# Designing a minibinder against an ester cyclase

Target, an ester cyclase from Actinomycetes (possibly a single domain): MTPVLKRLLDLWQRPVVAGPDAEAAFREVYADPVTVNGTPMSVADLVQRARMLQGAFTELRMEVVHDYELPSRIVVAFFMHGRHTGPLVTTAGTVPATGRQVTQRITDILTLTDGRISDIWVISDDLGLLQQLDAVRLA

Starting design, a 93-residue minibinder: NDDIVQEETVEINGYSVLVQARYDPDDPDMVIVDFDLYDEDDLDDPLDSLTAPVPLMYFEDDDDDDLLNADRLRFLAKMFFDPMKLQARLQNQ

Predicted complex (target, then binder):
């Protein structure tokens, strides 16, 4: 596991406090802005995404299954484990806390510029997550 | 007499998204966020619209005197209208 991947995983697994300390920690890992699936996001945006995640789940743990280091890129496949203890905001609505333990498969392609992550191409198994929460039905 | 308490316009991939937030009259812990997507050439009729309920606590800061944080409205627009989702939504109009 590369040092930057280890720092990234540590950053997302631990509690995020509001304010400049959180942004400073994210700036050590990410460019500001960083492009996420084609959308430029600031470090402040990433801190808010982390707060949303930790507001929805406790006991967060990232379990790496595959990692591949390429010139200026990292490909990582991992599981996000957590307990659904707070509201989860989705484009289809908000899922109230269920207390359920979940595991979500996630794959990132990370591009590095000057030692910082500048682009994230990410896919997450959102259907699998919502199925574990009993929060999805076909219309 | 408008019950909108915060609004922002966000430019995403050459389109404009008007984001408008209001308190949910039926749930004091919720905010209703409306998103209207516009082409720059036609600001009278939205190309697409979306409404999402969002917990009020998402908008609160540690200082807790913001009614609804505008930066968080801008973040929600970026989450909901990424390039891949936007193209698919417009193709299904």

The site centred on a helical stretch of the target carrying Asp45, Gln48, Arg49, Arg51 and Met52. It also took in the segment from Gly38 to Met41, and a patch formed by Pro87, Val89, Thr90, Thr91 and Thr94.

Every structure and every change in binding described here came from a model's prediction, and none was measured. Each variant was made by editing the working design, the best binder up to that point.

## 1. Binder positions 68 and 71

With glutamine in place of Leu68 and asparagine in place of Asp71, the computed effect on binding was positive. Neither original residue, both in the binder's first helix, had held a steady contact. Now Gln68 hydrogen-bonded to target Gln48, while Asn71 packed against target Ala44 and Gln48. Neutral amides, which both donate and accept hydrogen bonds, plausibly suited this polar surface, though their contributions could not be separated. Both edits entered the working design.

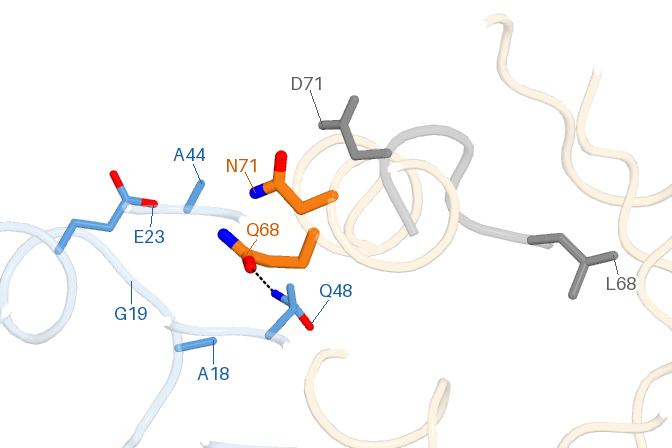
Glutamine in place of Leu68 and asparagine in place of Asp71 near target Ala44 and Gln48, with old side chains gray, new ones orange and target residues blue. Throughout, dashed lines are the polar contacts of just the one model drawn; the text goes by what most predictions agree on, which may be fewer bonds.

## 2. Binder position 87

Given arginine in place of Gln87, the variant was predicted to match the working design. Neither side chain made steady contact from this spot in the second helix. A salt bridge appeared elsewhere, between binder Asp62 and target Arg51, without evident benefit. The edit was not kept.

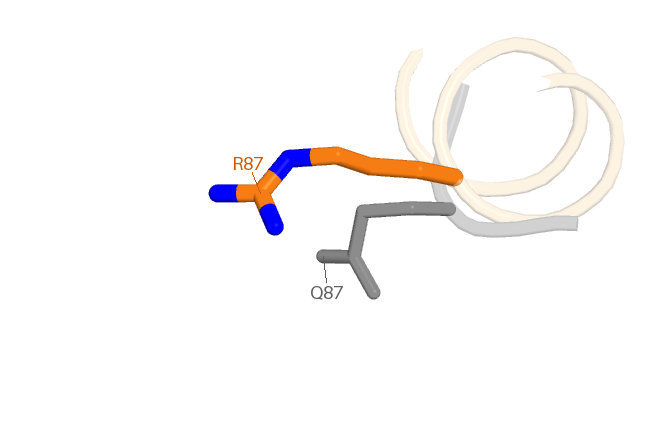
Arginine in place of Gln87, with no target residue close enough to draw.

## 3. Binder position 30

Tyrosine in place of Met30 likely tied with the working design on binding. On the third strand, methionine had no lasting contact, and the ring only grazed target Thr94, apparently too lightly to matter. Methionine stayed.

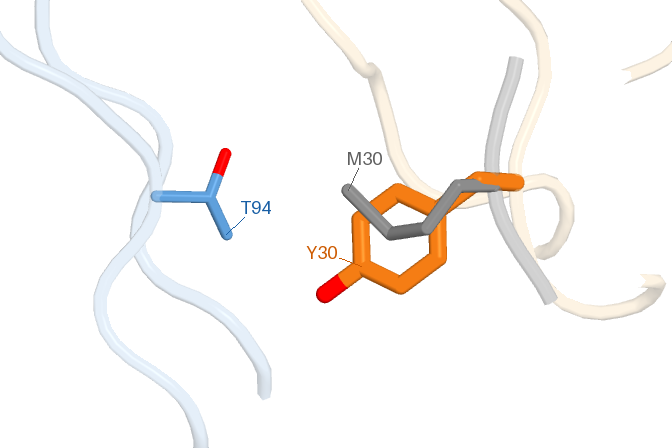
Tyrosine in place of Met30, beside target Thr94.

## 4. Binder positions 61, 80 and 82

With arginine in place of Asp61, asparagine in place of Phe80 and histidine in place of Asp82, the modelled complex seemed far more loosely bound. It had no reliable pose, so only the old contacts offered clues. Loop residue Asp61 had formed a salt bridge with target Arg51, which an arginine could repel. Phe80 had packed against target Thr91, and Asp82 had brushed target Thr39. No single edit could be blamed, and all were dropped.

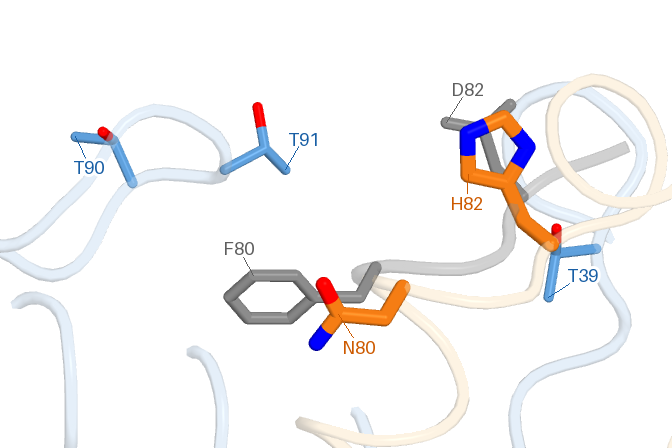
Histidine in place of Asp82 and asparagine in place of Phe80, with target Thr39, Thr90 and Thr91.

## 5. Binder position 85

The variant with glutamine in place of Lys85 roughly preserved predicted binding. From the second helix, lysine had hydrogen-bonded to target Thr91, whereas glutamine found no steady partner. That bond was apparently dispensable, as exposed hydrogen bonds competing with water often are. The working design was unchanged.

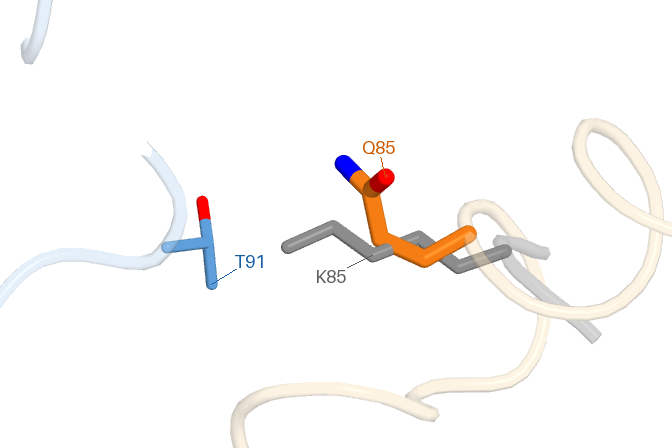
Glutamine in place of Lys85, near target Thr91.

## 6. Binder position 75

For glutamine in place of Phe75, the computed effect on binding was strongly negative, and the model could not place the binder with confidence. The ring, in the first helix, had lain against target Met41, Gln48, Arg49 and Met52. Methionines and the carbon stems of long polar residues offer a good bed for an aromatic ring, which a flexible amide probably could not fill. Phenylalanine stayed.

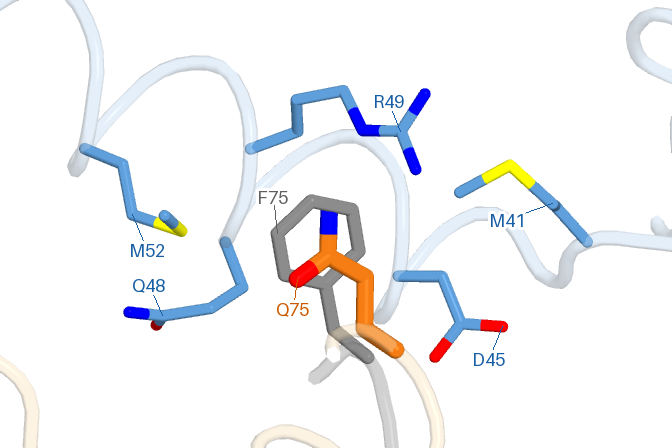
Glutamine in place of Phe75, among target Met41, Asp45, Gln48, Arg49 and Met52.

## 7. Binder positions 57 and 80

Given glutamine in place of Met57 and tyrosine in place of Phe80, the variant was expected to bind about as well as the working design. Gln57 kept the loop's packing on target Pro87. Tyr80 still rested on target Thr91 and added a hydrogen bond to the backbone of target Thr90, but binder Met79 lost its packing on target Val89 and Thr90. Gains and losses may have cancelled, and neither edit was kept.

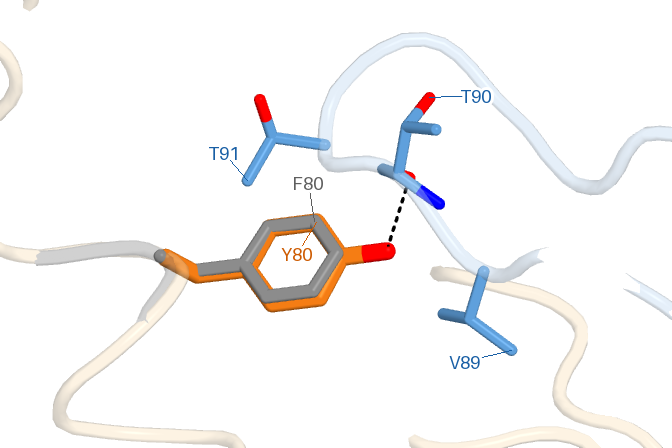
Tyrosine in place of Phe80, with target Val89, Thr90 and Thr91.

## 8. Binder position 78

Glutamine in place of Lys78 likely lost to the working design on binding, by a wide margin, and left no dependable pose. From the first helix, lysine had packed on target Thr39 and Met41, hydrogen-bonded to the backbone of target Pro40 and formed a salt bridge with target Asp45. Shorter and uncharged, glutamine presumably could not do all these jobs. Lysine was retained.

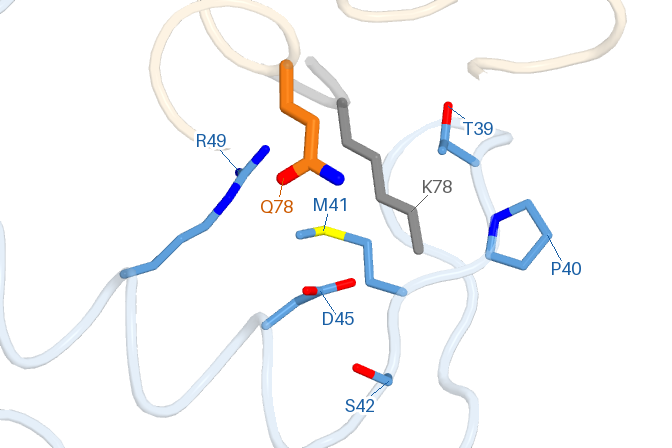
Glutamine in place of Lys78, with target Thr39, Pro40, Met41 and Asp45.

## 9. Binder positions 61, 78 and 80

With glutamate in place of Asp61, serine in place of Lys78 and valine in place of Phe80, the predicted complex seemed much looser, with no trustworthy pose. Glutamate conserved the charge that had paired with target Arg51, while valine offered target Thr91 less surface. Given variant 8, losing the lysine could have been enough, although it was not isolated here. All three were discarded.

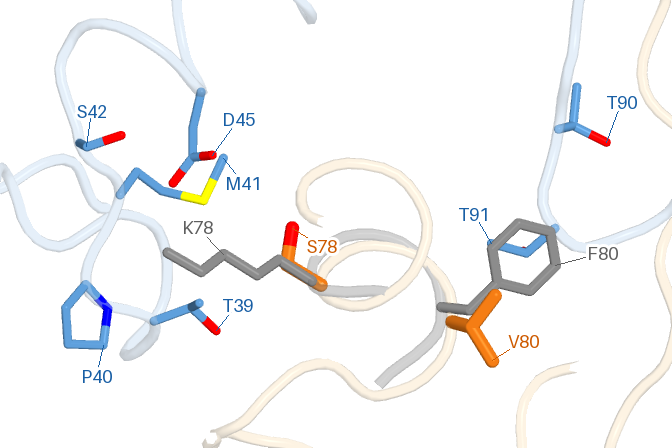
Serine in place of Lys78 and valine in place of Phe80, laid onto the earlier design's pose near target Thr39, Asp45 and Thr91.

## 10. Binder positions 80 and 83

The variant with leucine in place of Phe80 and threonine in place of Pro83 showed diminished predicted binding. Leu80 still packed on target Thr91. In the second helix, Pro83 had rested on target Gly38 and Thr39, but threonine met target Thr91 instead. Binder Gln68 and Lys78 also lost their hydrogen bonds to target Gln48 and Pro40, respectively, suggesting that the binder had shifted. Neither edit was kept.

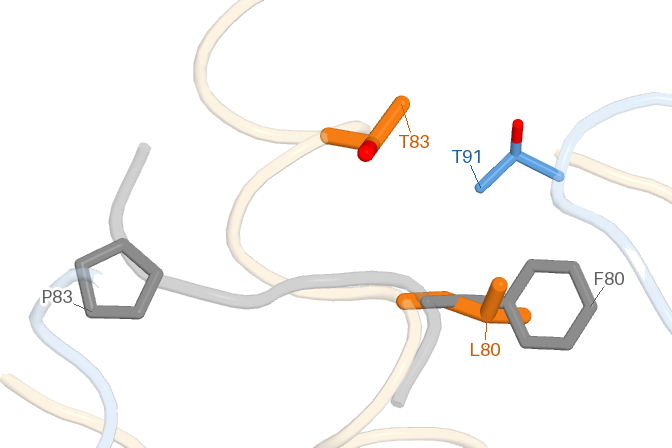
Threonine in place of Pro83 and leucine in place of Phe80 near target Thr91, with the old binder laid onto the new pose.

## 11. Binder positions 62, 75 and 85

For glutamate in place of Asp62, tyrosine in place of Phe75 and glutamine in place of Lys85, the computed effect on binding was positive. Tyr75 kept the ring's contacts and added packing on target Asp45, while binder Arg72 gained a hydrogen bond to target Gln48. Glu62 lost faint contacts with target Ala18 and Arg51, and Gln85 again gave up the bond to target Thr91. Tyrosine, an aromatic ring with a polar tip, was a plausible but unproven source of the gain. All three were carried forward.

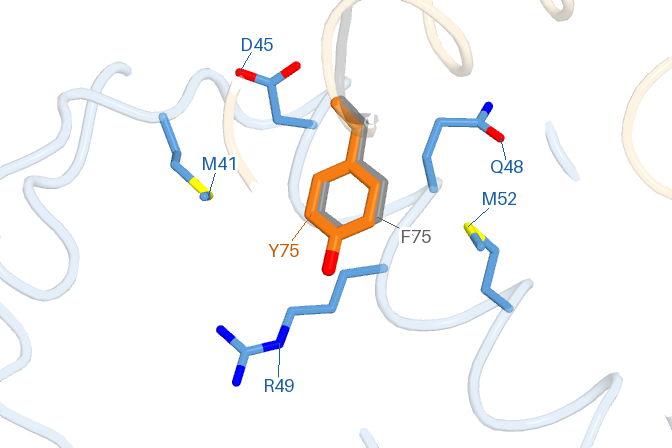
Tyrosine in place of Phe75, among target Met41, Asp45, Gln48, Arg49 and Met52.

## 12. Binder position 72

Given glutamine in place of Arg72, the variant was predicted to outperform the working design. This first-helix arginine had hydrogen-bonded to target Gln48, but also sat near the like charge of target Arg51. Glutamine kept the bond and probably relieved the repulsion. Binder Tyr58 gained contacts with target Gly55 and Ala56, although binder Asp61 lost its salt bridge to target Arg51. The edit was adopted.

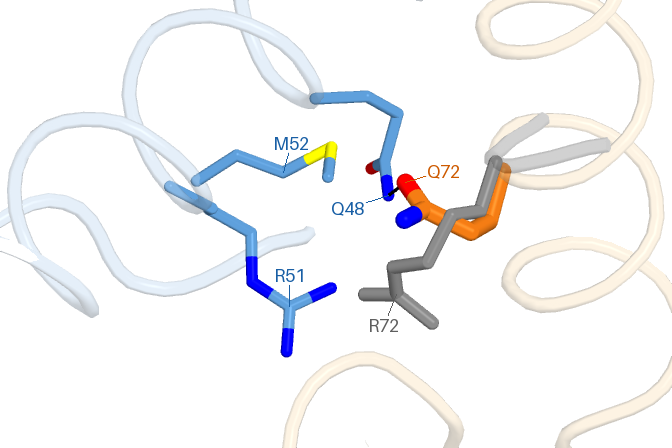
Glutamine in place of Arg72, with target Gln48, Arg51 and Met52.

## 13. Binder positions 30 and 69

Tyrosine in place of Met30, together with valine in place of Asn69, likely won on binding against the working design. Tyr30 again only skimmed target Thr94, and position 69, in the first helix, had no steady contact before or after. Binder Glu60 traded its salt bridge with target Arg51 for a backbone hydrogen bond. The contacts did not explain the gain. Tyrosine alone had been neutral, which pointed toward valine, but that test used an earlier design. Both edits were kept.

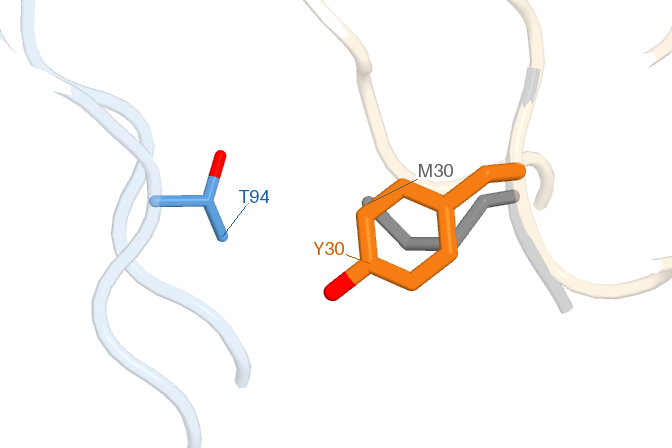
Tyrosine in place of Met30, next to target Thr94.

## 14. Binder positions 84 and 87

With alanine in place of Met84 and arginine in place of Gln87, the modelled complex seemed about as tightly bound. Neither second-helix position engaged the target steadily, before or after, which probably explained the tolerance. The working design stood.

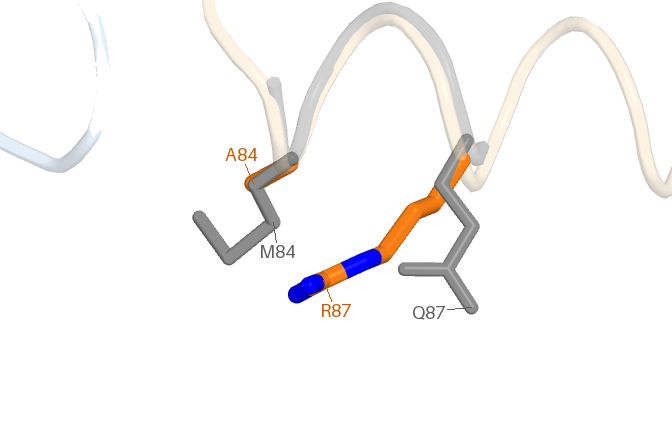
Alanine in place of Met84 and arginine in place of Gln87, with no target residue within drawing range.

## 15. Binder position 78

The variant with alanine in place of Lys78 showed sharply diminished predicted binding. Alanine made only glancing contact with target Thr39 and Met41, losing the salt bridge to target Asp45 and the hydrogen bond to target Pro40. Binder Pro55 also lost its packing on target Val89 and Thr94. Together with variant 8, this suggested a need for lysine's reach and charge. Lysine stayed.

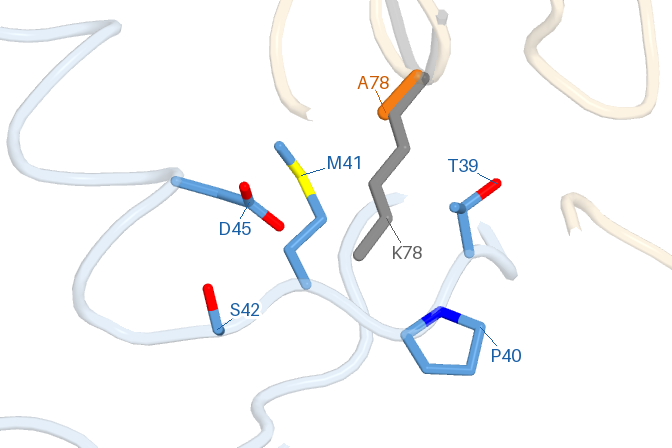
Alanine in place of Lys78, with target Thr39, Pro40, Met41 and Asp45.

## 16. Binder positions 71 and 79

For aspartate in place of Asn71 and tyrosine in place of Met79, the computed effect on binding was strongly negative. Asp71 still packed on target Gln48 but brought a negative charge close to target Glu23. In the same helix, Tyr79 kept methionine's contacts with target Thr90 and Thr91 but lost target Val89. Charge repulsion, a poorly fitting ring or both could have been responsible. Neither edit was kept.

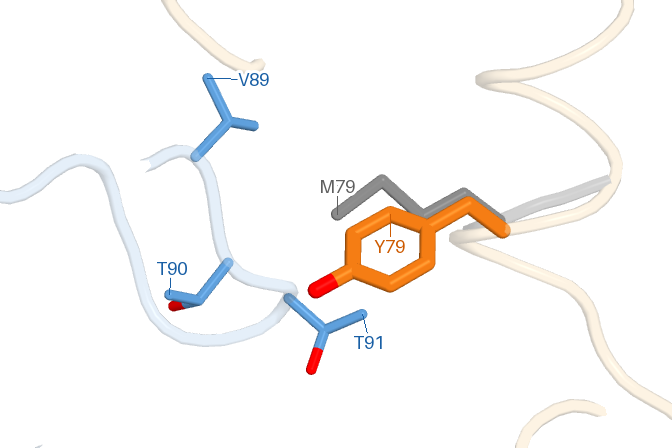
Tyrosine in place of Met79, with target Val89, Thr90 and Thr91.

## 17. Binder positions 53, 58 and 71

Given leucine in place of Pro53, tryptophan in place of Tyr58 and aspartate in place of Asn71, the variant was predicted to bind far less well than the working design, and its pose was uncertain. Pro53, on the fourth strand, had made a backbone hydrogen bond to target Thr94. Loop residue Tyr58 had packed on target Met52, Gly55, Pro87 and Val89, and hydrogen-bonded to the backbones of target Ala56 and Pro87. Tryptophan may have been too bulky there, but the altered strand and restored negative charge were also suspects. All three were dropped.

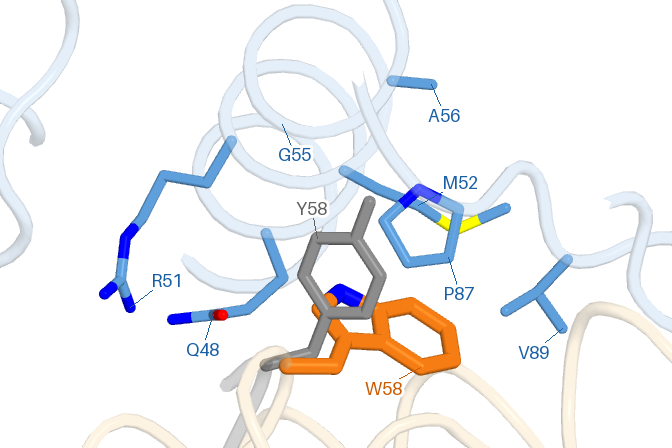
Tryptophan in place of Tyr58, with target Met52, Gly55, Ala56, Pro87 and Val89.

## The final design

Variant 13 was the best overall, with a confidently modelled interface and far better predicted binding than the start. It carried Tyr30, Glu62, Gln68, Val69, Asn71, Gln72, Tyr75 and Gln85.

Final sequence: NDDIVQEETVEINGYSVLVQARYDPDDPDYVIVDFDLYDEDDLDDPLDSLTAPVPLMYFEDEDDDDLQVANQLRYLAKMFFDPMQLQARLQNQ

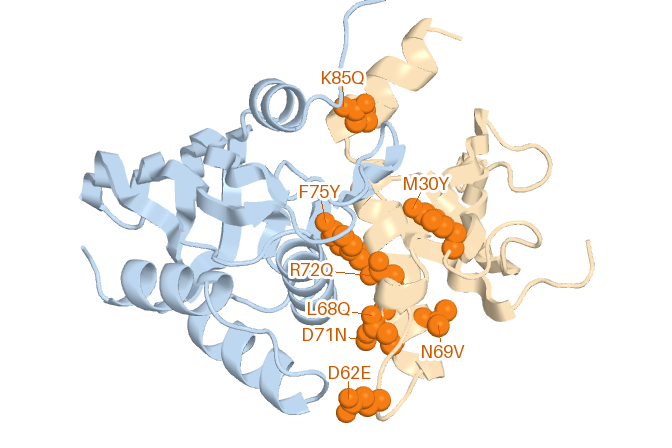
The whole final complex, with the target pale blue, the binder pale orange and side chains that differ from the start as orange spheres.

## What this target wanted from a binder

The predictions most clearly favored two anchors on the binder's first helix: lysine at 78, reaching target Asp45 and the backbone of target Pro40, and an aromatic ring at 75, lying against target Gln48, Arg49 and Met52. They also favored neutral amides at binder positions 68, 71 and 72, around target Gln48, with only 72 tested alone.

On weaker evidence, from combined edits, they favored keeping binder Pro53, Tyr58 and Met79 along the target's Pro87 to Thr94 patch, an aromatic ring at 80 against target Thr91, and proline at 83 against target Gly38. Binder positions 84, 85 and 87 tolerated the edits tried.

The predictions argued against shortening or neutralizing binder Lys78, removing the ring at 75, and placing positive charge near target Arg51 or, less certainly, negative charge near target Glu23.